The site on this target, a DUF493 domain-containing protein from Campylobacterales, posed a problem of mixed chemistry. Its strands offered nonpolar and aromatic side chains, while lysines crowded the nearby loops, so a partner had to cover a greasy surface while living beside positive charge.

Target sequence: MVDLNKEKLKLDYPCSWVYKIVILQDDNAKKIVKDVLGGRTHTLKASKTSKKGKFASFNIDLIVHNDEDRTYLYEILGKHSQIKMVL

Starting binder, a 91-residue minibinder: MSREEQLDKVIKEFAKKVHEYGYPINSDKAKKKLRKILKDFVKRLRKIEGMEKHDKKIKEFEKNFNLYISGKKSRDEMENDYFEFVDDIED

This is the structural model for those sequences.
């Protein structure tokens, strides 16, 4: 659906951006993130474990360069089979 | 499509729409769009077999997301609310 009247905030690039990913508790977040991002500089920080203990979330902080870069990162993180979702 | 696949699709599509439209919330039009995104999400969830047992959790998430829309919860708090909601409804 085309967004109408362009209410999205424009970011001042380059800027810091945080993606939150959700994975199974037992999976290796560092390996998963390296598989997706390769040598791209970032920090990876554990965030929360779900109350039932099945899932864990991690914050990925990195510099994004433009809208296309930010959107592409969201897409490739979301396509990885071990990433349940990206927020 | 299996029930698990339907739920997974609905969960991921909501997250993507919120990522595209949900921060920062800086206008009444943005708030209105997010309320429509939330309403559609709840409607789609309720169409999935077995979701009726989670009605209380769906209502609680709606309340919490509306607090985010109104600026009473941060983006990180909303993301944590959604993370826990998804974990709750996938049992």
């Amino acid at each position: 659906m085309v967004d109408l009247n362009k209410e999205k905030l424009k970011l001042d690039y380059p800027c810091s951006w945080v993606y939150k990913i959700v994975i199974l508790q037992d999976d290796n977040a560092k390996k998963i993130v390296k598989d997706v991002l390769g040598g791209r500089t970032h920090t990876l920080k554990a965030s929360k474990t779900s109350k039932k203990g099945k899932f864990a979330s991690f914050n990925i902080d990195l510099i994004v360069h433009n809208d296309e870069d930010r959107t592409y990162l969201y897409e490739i993180l979301g396509k990885h089979s071990q990433i349940k979702m990206v927020l | 499509m299996s029930r698990e696949e339907q739920l997974d699709k609905v969960i991921k599509e909501f997250a993507k729409k919120v990522h595209e439209y949900g921060y920062p919330i800086n206008s009444d039009k943005a708030k209105k769009k997010l309320r429509k995104i939330l309403k559609d999400f709840v409607k789609r969830l309720r169409k999935i077999e077995g979701m009726e047992k989670h009605d209380k959790k769906i209502k609680e998430f709606e309340k919490n997301f509306n607090l985010y829309i109104s600026g009473k919860k941060s983006r990180d708090e909303m993301e944590n609310d959604y993370f826990e909601f998804v974990d709750d409804i996938e049992d």

Each complex was a computed model, and every binding outcome was predicted from it, not measured. Each candidate was made by mutating the template, the best binder so far, and was compared with it.

The predicted outcome of alanine 15 to valine with lysine 16 to arginine was a large loss of binding. In the binder's first helix, Val15 pressed against the target's Tyr74 and Leu87, which alanine had only grazed. Arg16, however, gave up the packing and backbone hydrogen bond that lysine had made with Tyr74. The starting design remained the template.

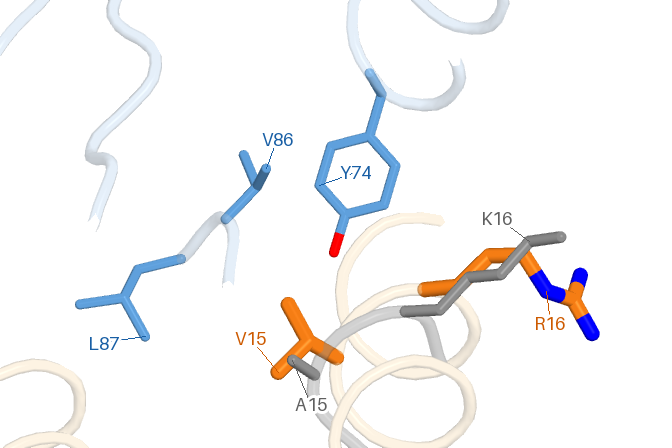
Alanine 15 to valine and lysine 16 to arginine near the target's Tyr74, Val86 and Leu87, with old side chains gray, new ones orange and target residues blue. Dashes in these pictures mark polar contacts in a single prediction; the text follows the consensus of the predictions, so the two can differ.

Modelled binding, given aspartate 8 to glutamate and arginine 75 to serine, dropped. Glu8 only just reached the target's Lys84. In the fourth helix, Arg75 had hydrogen-bonded to the backbone of the target's Val18, and serine, presumably too short, made no lasting contact.

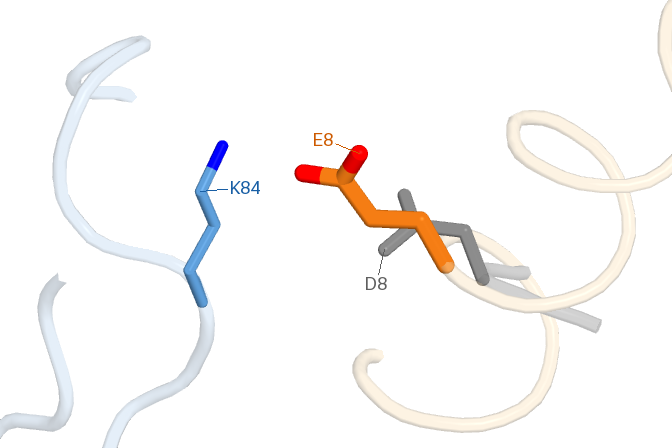
Aspartate 8 to glutamate beside the target's Lys84.

With glutamate 20 to glutamine and glutamate 90 to leucine, the binder was predicted to hold the target less firmly. Position 20 stayed marginal to the interface. In the binder's tail, uncharged Leu90 forfeited the salt bridge to the target's Lys84, the likelier cost.

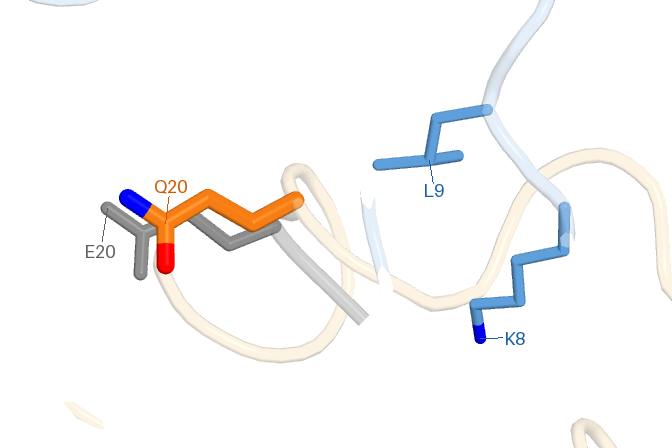
Glutamate 20 to glutamine near the target's Lys8 and Leu9.

For asparagine 26 to leucine with phenylalanine 83 to tyrosine, the computed verdict was an impaired binder. Leu26, in a loop, skimmed the target. Phe83, in the fourth helix, had lain across the target's Val22, Phe55 and neighboring residues. Tyrosine added hydrogen bonds to the backbone of the target's Lys48 and Ser50 but packed less broadly, perhaps a poor exchange.

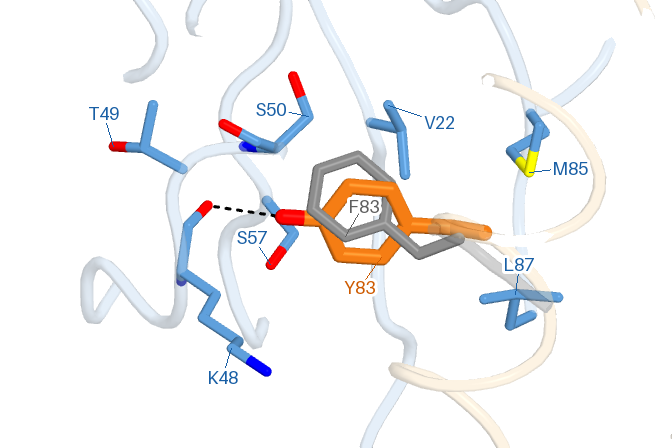
Phenylalanine 83 to tyrosine among the target's Val22, Lys48, Ser50 and Ser57.

The predicted outcome of tyrosine 23 to leucine with aspartate 91 to tyrosine was no real change in binding. Leu23 still rested on the target's Trp17. Terminal Tyr91 traded a salt bridge with the target's Lys52 for a hydrogen bond to its backbone and packing on Lys52 and Lys54. The binder shifted, with gains and losses that apparently balanced, and the template was kept.

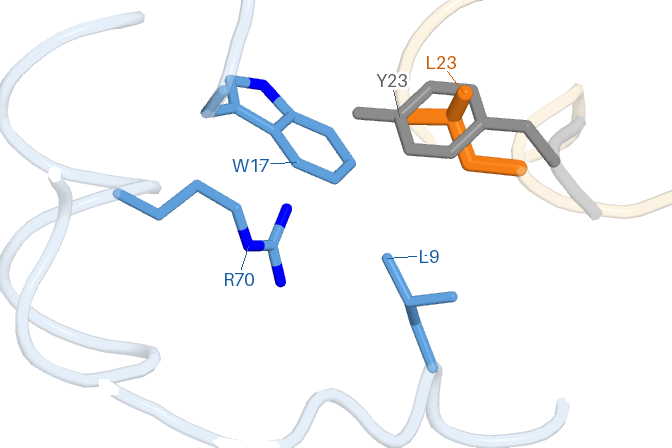
Tyrosine 23 to leucine near the target's Leu9, Trp17 and Arg70.

Modelled binding, given glutamate 20 to glycine and glutamate 90 to aspartate, rose. Gly20 hardly met the target. Asp90 kept the salt bridge to the target's Lys84, added a salt bridge and a backbone hydrogen bond to Lys54, and packed on Phe55. The shorter acid seemed to fit between the lysines, though the binder also moved and neither mutation was tested alone. This candidate became the template.

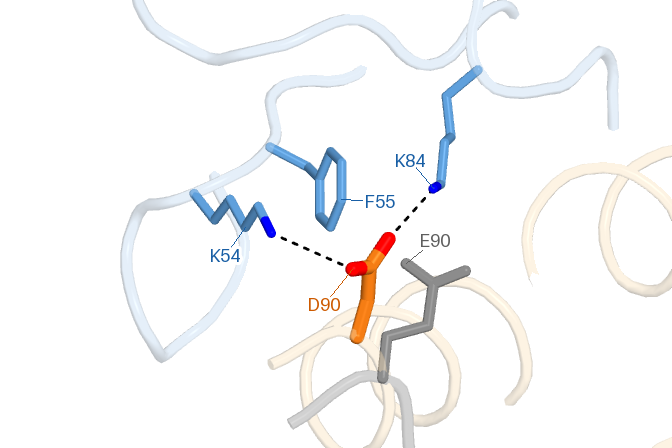
Glutamate 90 to aspartate with the target's Lys54, Phe55 and Lys84.

With tyrosine 23 to serine and aspartate 87 to asparagine, the binder was expected to hold the target less firmly. Ser23 lost touch with the target's Leu9 and Trp17. Asp87, in the fourth helix, had hydrogen-bonded to the target's Ser50 and the backbone of Lys51 and Lys52, whereas Asn87 merely leaned on Ser50. That lysine-rich loop may have preferred a charged acceptor to a neutral amide.

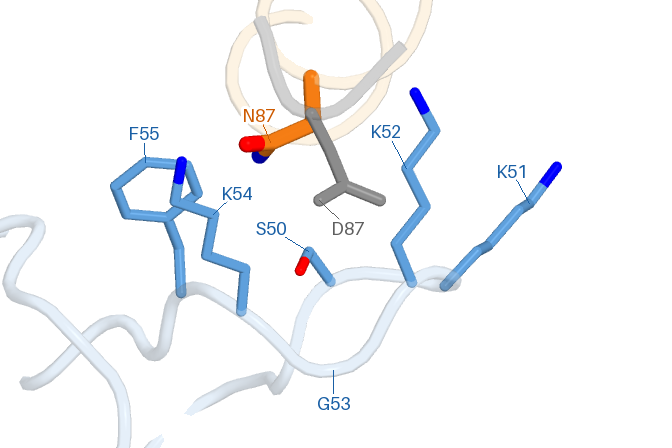
Aspartate 87 to asparagine beside the target's loop from Ser50 through Lys54, and Phe55.

For alanine 15 to valine with asparagine 80 to glutamine, the computed verdict was a severely impaired binder. Gln80 preserved the hydrogen bond to the target's Lys48, and Val15 its backbone bond to Tyr74. Yet the binder's Lys16 again lost Tyr74, this time without being mutated, suggesting that a branched neighbor disturbed the seating of the helix.

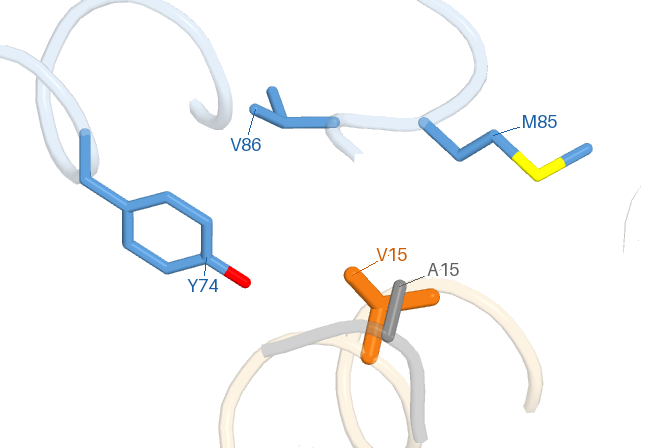
Alanine 15 to valine near the target's Tyr74, Met85 and Val86.

The predicted outcome of lysine 33 to leucine with aspartate 90 to arginine was a loss of binding. In the second helix, Leu33 kept packing on the target's Leu4 and reached Glu7. Arg90 abandoned the target's Lys54, Phe55 and Lys84 as the binder shifted, consistent with repulsion between like charges.

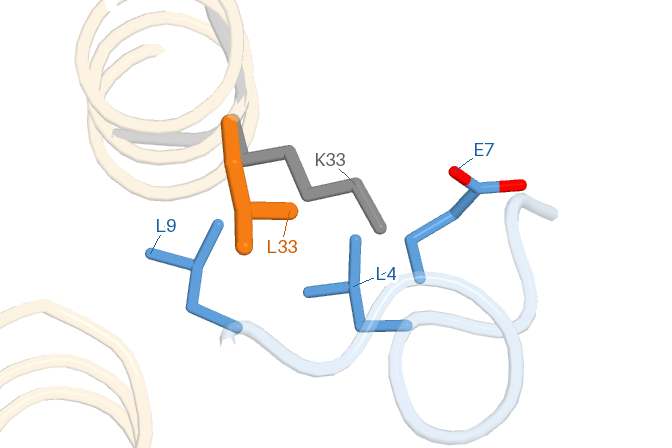
Lysine 33 to leucine near the target's Leu4, Glu7 and Leu9, with the old binder laid onto the new pose.

Modelled binding, given lysine 12 to isoleucine and phenylalanine 83 to tyrosine, dropped steeply. In the template, Lys12 had hydrogen-bonded to the backbone of the target's Gly78 and packed on Lys84, while Phe83 covered the strands. The candidate could not be placed reliably on the target, so its contacts offered no explanation.

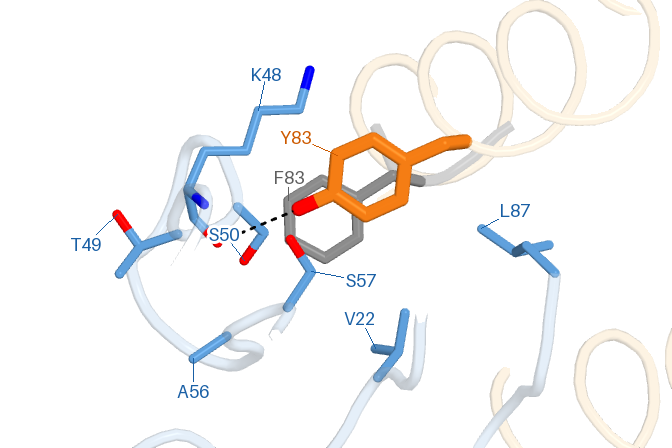
Phenylalanine 83 to tyrosine with the target's Val22, Lys48, Ser50 and Leu87.

With tyrosine 23 to methionine and phenylalanine 83 to serine, the binder was predicted to hold the target far less firmly. Met23 only brushed the target's Leu9 and Trp17, and Ser83 scarcely reached Val22. A small polar side chain probably left the nonpolar patch uncovered, and the binder moved.

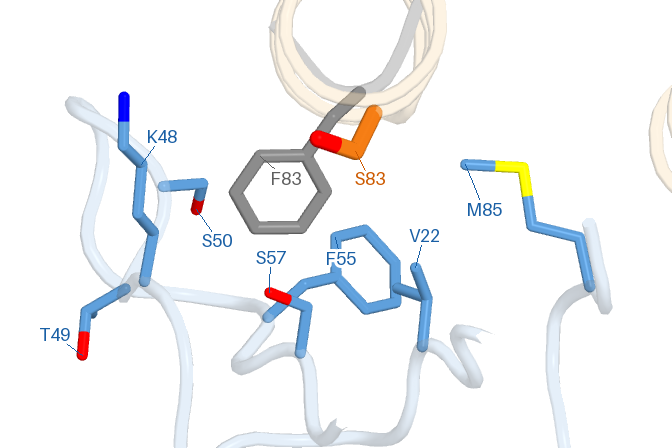
Phenylalanine 83 to serine facing the target's Val22, Phe55 and Met85.

For tyrosine 82 to phenylalanine with aspartate 87 to glutamine, the computed verdict was a much weaker binder. Phe82 packed on the target's Met85 and Leu87 as tyrosine had. Gln87 retained the hydrogen bond to the target's Ser50 but swapped the backbone bonds at Lys51 and Lys52 for one at Lys54, and the binder's Asp88 and Asp90 lost their backbone bonds to that loop. The missing charge was again a plausible cause.

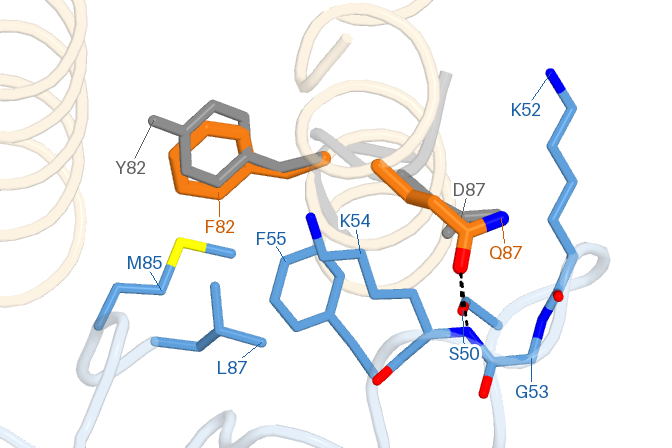
Aspartate 87 to glutamine and tyrosine 82 to phenylalanine with the target's Ser50, Lys52, Lys54, Met85 and Leu87.

The predicted outcome of lysine 12 to glutamate with lysine 16 to glutamate was a large loss of binding. The first helix gave up its hydrogen bonds to the target's Gly78 and Tyr74 and its packing on Lys84 and Tyr74, and the binder settled differently. Glutamate cannot replace lysine as a donor to a backbone carbonyl, so acids seemed ill suited here despite the target's many lysines.

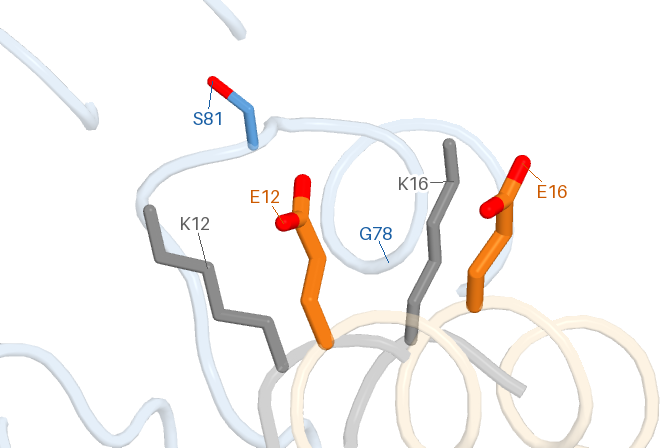
Lysine 12 to glutamate and lysine 16 to glutamate near the target's Gly78 and Ser81, with the old binder laid onto the new pose.

Modelled binding, given histidine 19 to tryptophan and aspartate 87 to phenylalanine, dropped. Trp19 left the target's Tyr74 for Leu87. Phe87 found the target's Val22 and Phe55 but made none of aspartate's hydrogen bonds to the loop. The new nonpolar packing apparently did not repay those losses.

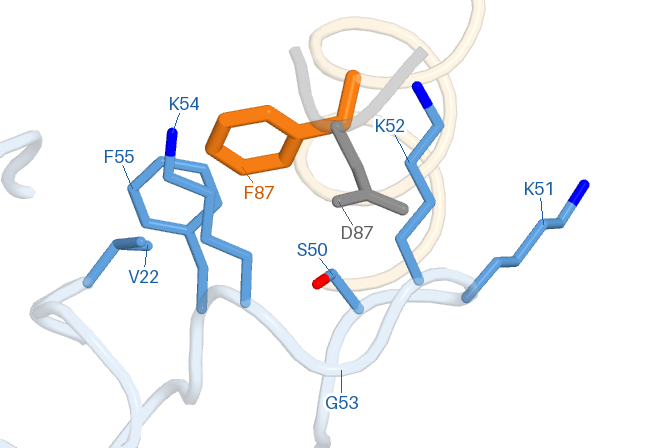
Aspartate 87 to phenylalanine with the target's Val22, Ser50, Lys52 and Phe55.

With phenylalanine 83 to isoleucine and glutamate 84 to aspartate, the binder was predicted to hold the target far more firmly. Ile83 covered less than the ring had, packing on the target's Val22, Ser50 and Leu87. Asp84 kept the hydrogen bond to the backbone of the target's Lys51 and gained a salt bridge to Lys48. The binder's Ala15 now packed on the target's Met85 and Leu87, and its His19 on Tyr19. Smaller side chains may have let both helices sit closer, although the two mutations shared the credit. This candidate became the template.

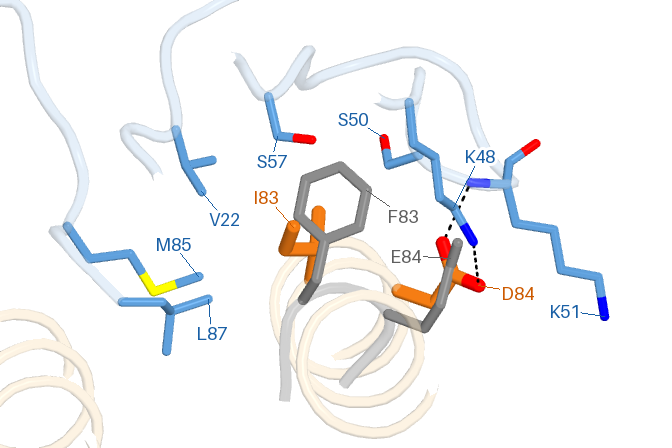
Phenylalanine 83 to isoleucine and glutamate 84 to aspartate with the target's Val22, Lys48, Ser50, Lys51 and Leu87.

For valine 18 to aspartate with lysine 29 to leucine, the computed verdict was an impaired binder. Neither new side chain engaged the target, and Val18 had only grazed its Leu87, so direct contacts explained little. The binder shifted, and its Ala15 came off the target's Met85 and Leu87.

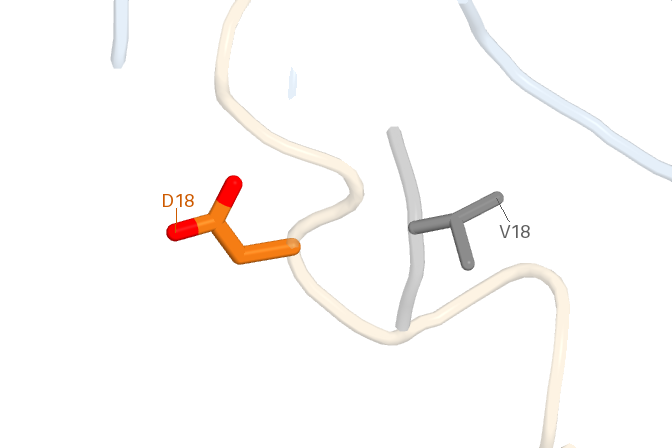
Valine 18 to aspartate, with the old binder laid onto the new pose and no target residue close enough to draw.

The predicted outcome of lysine 33 to methionine with aspartate 87 to tyrosine was a heavy loss of binding. Met33 surrendered a salt bridge to the target's Glu7. Tyr87 packed on the target's Val22, Phe55 and Met85 in place of hydrogen-bonding to the loop, much as phenylalanine had. Either lost polar anchor could have contributed.

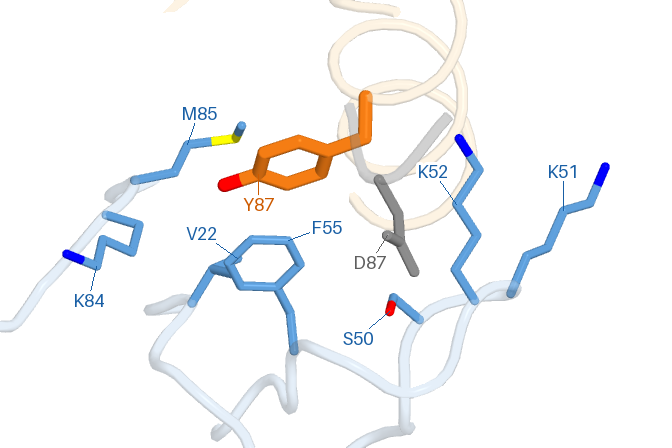
Aspartate 87 to tyrosine with the target's Val22, Ser50, Lys52, Phe55 and Met85.

Modelled binding, given alanine 15 to glutamate and isoleucine 83 to phenylalanine, dropped sharply. Glu15 hydrogen-bonded to the backbone of the target's Val86 but lost Leu87, bringing a charge against nonpolar surface. Phe83 regained its broad footprint while also leaving Leu87, and the binder's His19 came off the target's Tyr19. Added bulk may have undone the close fit.

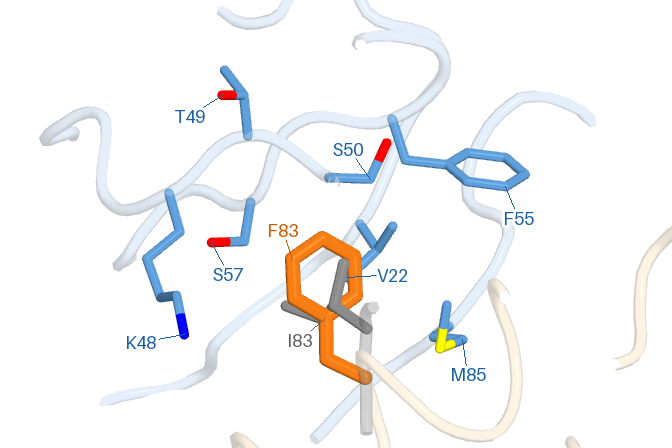
Isoleucine 83 to phenylalanine with the target's Val22, Lys48, Phe55 and Met85.

With tyrosine 23 to asparagine and aspartate 87 to glutamate, the binder was expected to hold the target about as firmly. Asn23 left the target's Trp17, suggesting that this contact was dispensable. Glu87 hydrogen-bonded to the target's Ser50 and the backbone from Lys51 through Lys54, so charge appeared to matter more than length here. The template was unchanged.

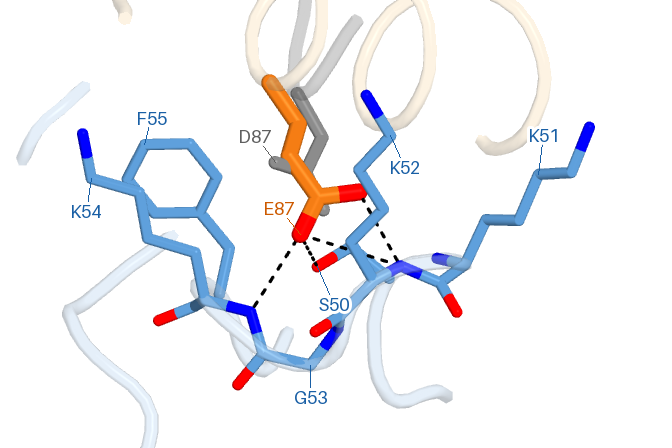
Aspartate 87 to glutamate beside the target's loop from Ser50 through Lys54, and Phe55.

The best design carried glutamate 20 to glycine, phenylalanine 83 to isoleucine, glutamate 84 to aspartate and glutamate 90 to aspartate. It was predicted to bind far better than the start, with a confidently modelled interface.

Final binder: MSREEQLDKVIKEFAKKVHGYGYPINSDKAKKKLRKILKDFVKRLRKIEGMEKHDKKIKEFEKNFNLYISGKKSRDEMENDYIDFVDDIDD

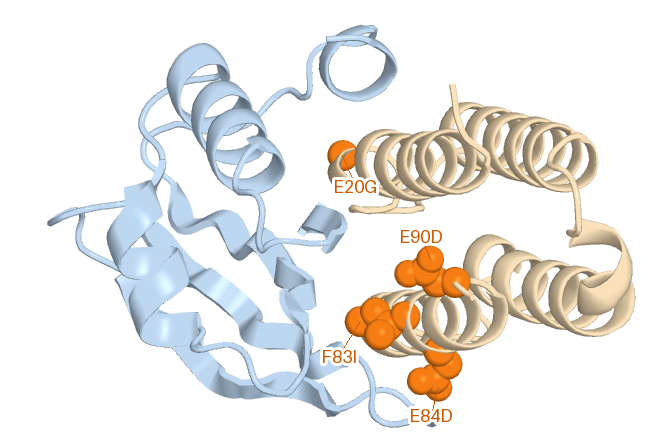
The whole final complex, with the target pale blue, the binder pale orange and side chains that differ from the start as orange spheres.

The predictions favored compact nonpolar packing on the target's strands, bordered by acids facing its lysines, though every inference rested on paired mutations. On the binder's fourth helix and tail, they favored isoleucine at 83 against the target's Val22 and Leu87, together with aspartate at 84 for Lys48, either acid at 87 for the Ser50 loop, and aspartate at 90 between Lys54 and Lys84. On the first helix, they favored a small alanine at 15 over the target's Met85 and Leu87, with Lys12, Lys16 and His19 retained along the surface from Tyr74 to Lys84. Binder position 23 was more forgiving, accepting leucine or asparagine. The choices to avoid in these models were larger residues at 15, acids at 12 and 16, serine or tyrosine at 83, amides or aromatic rings at 87, and leucine or arginine at 90.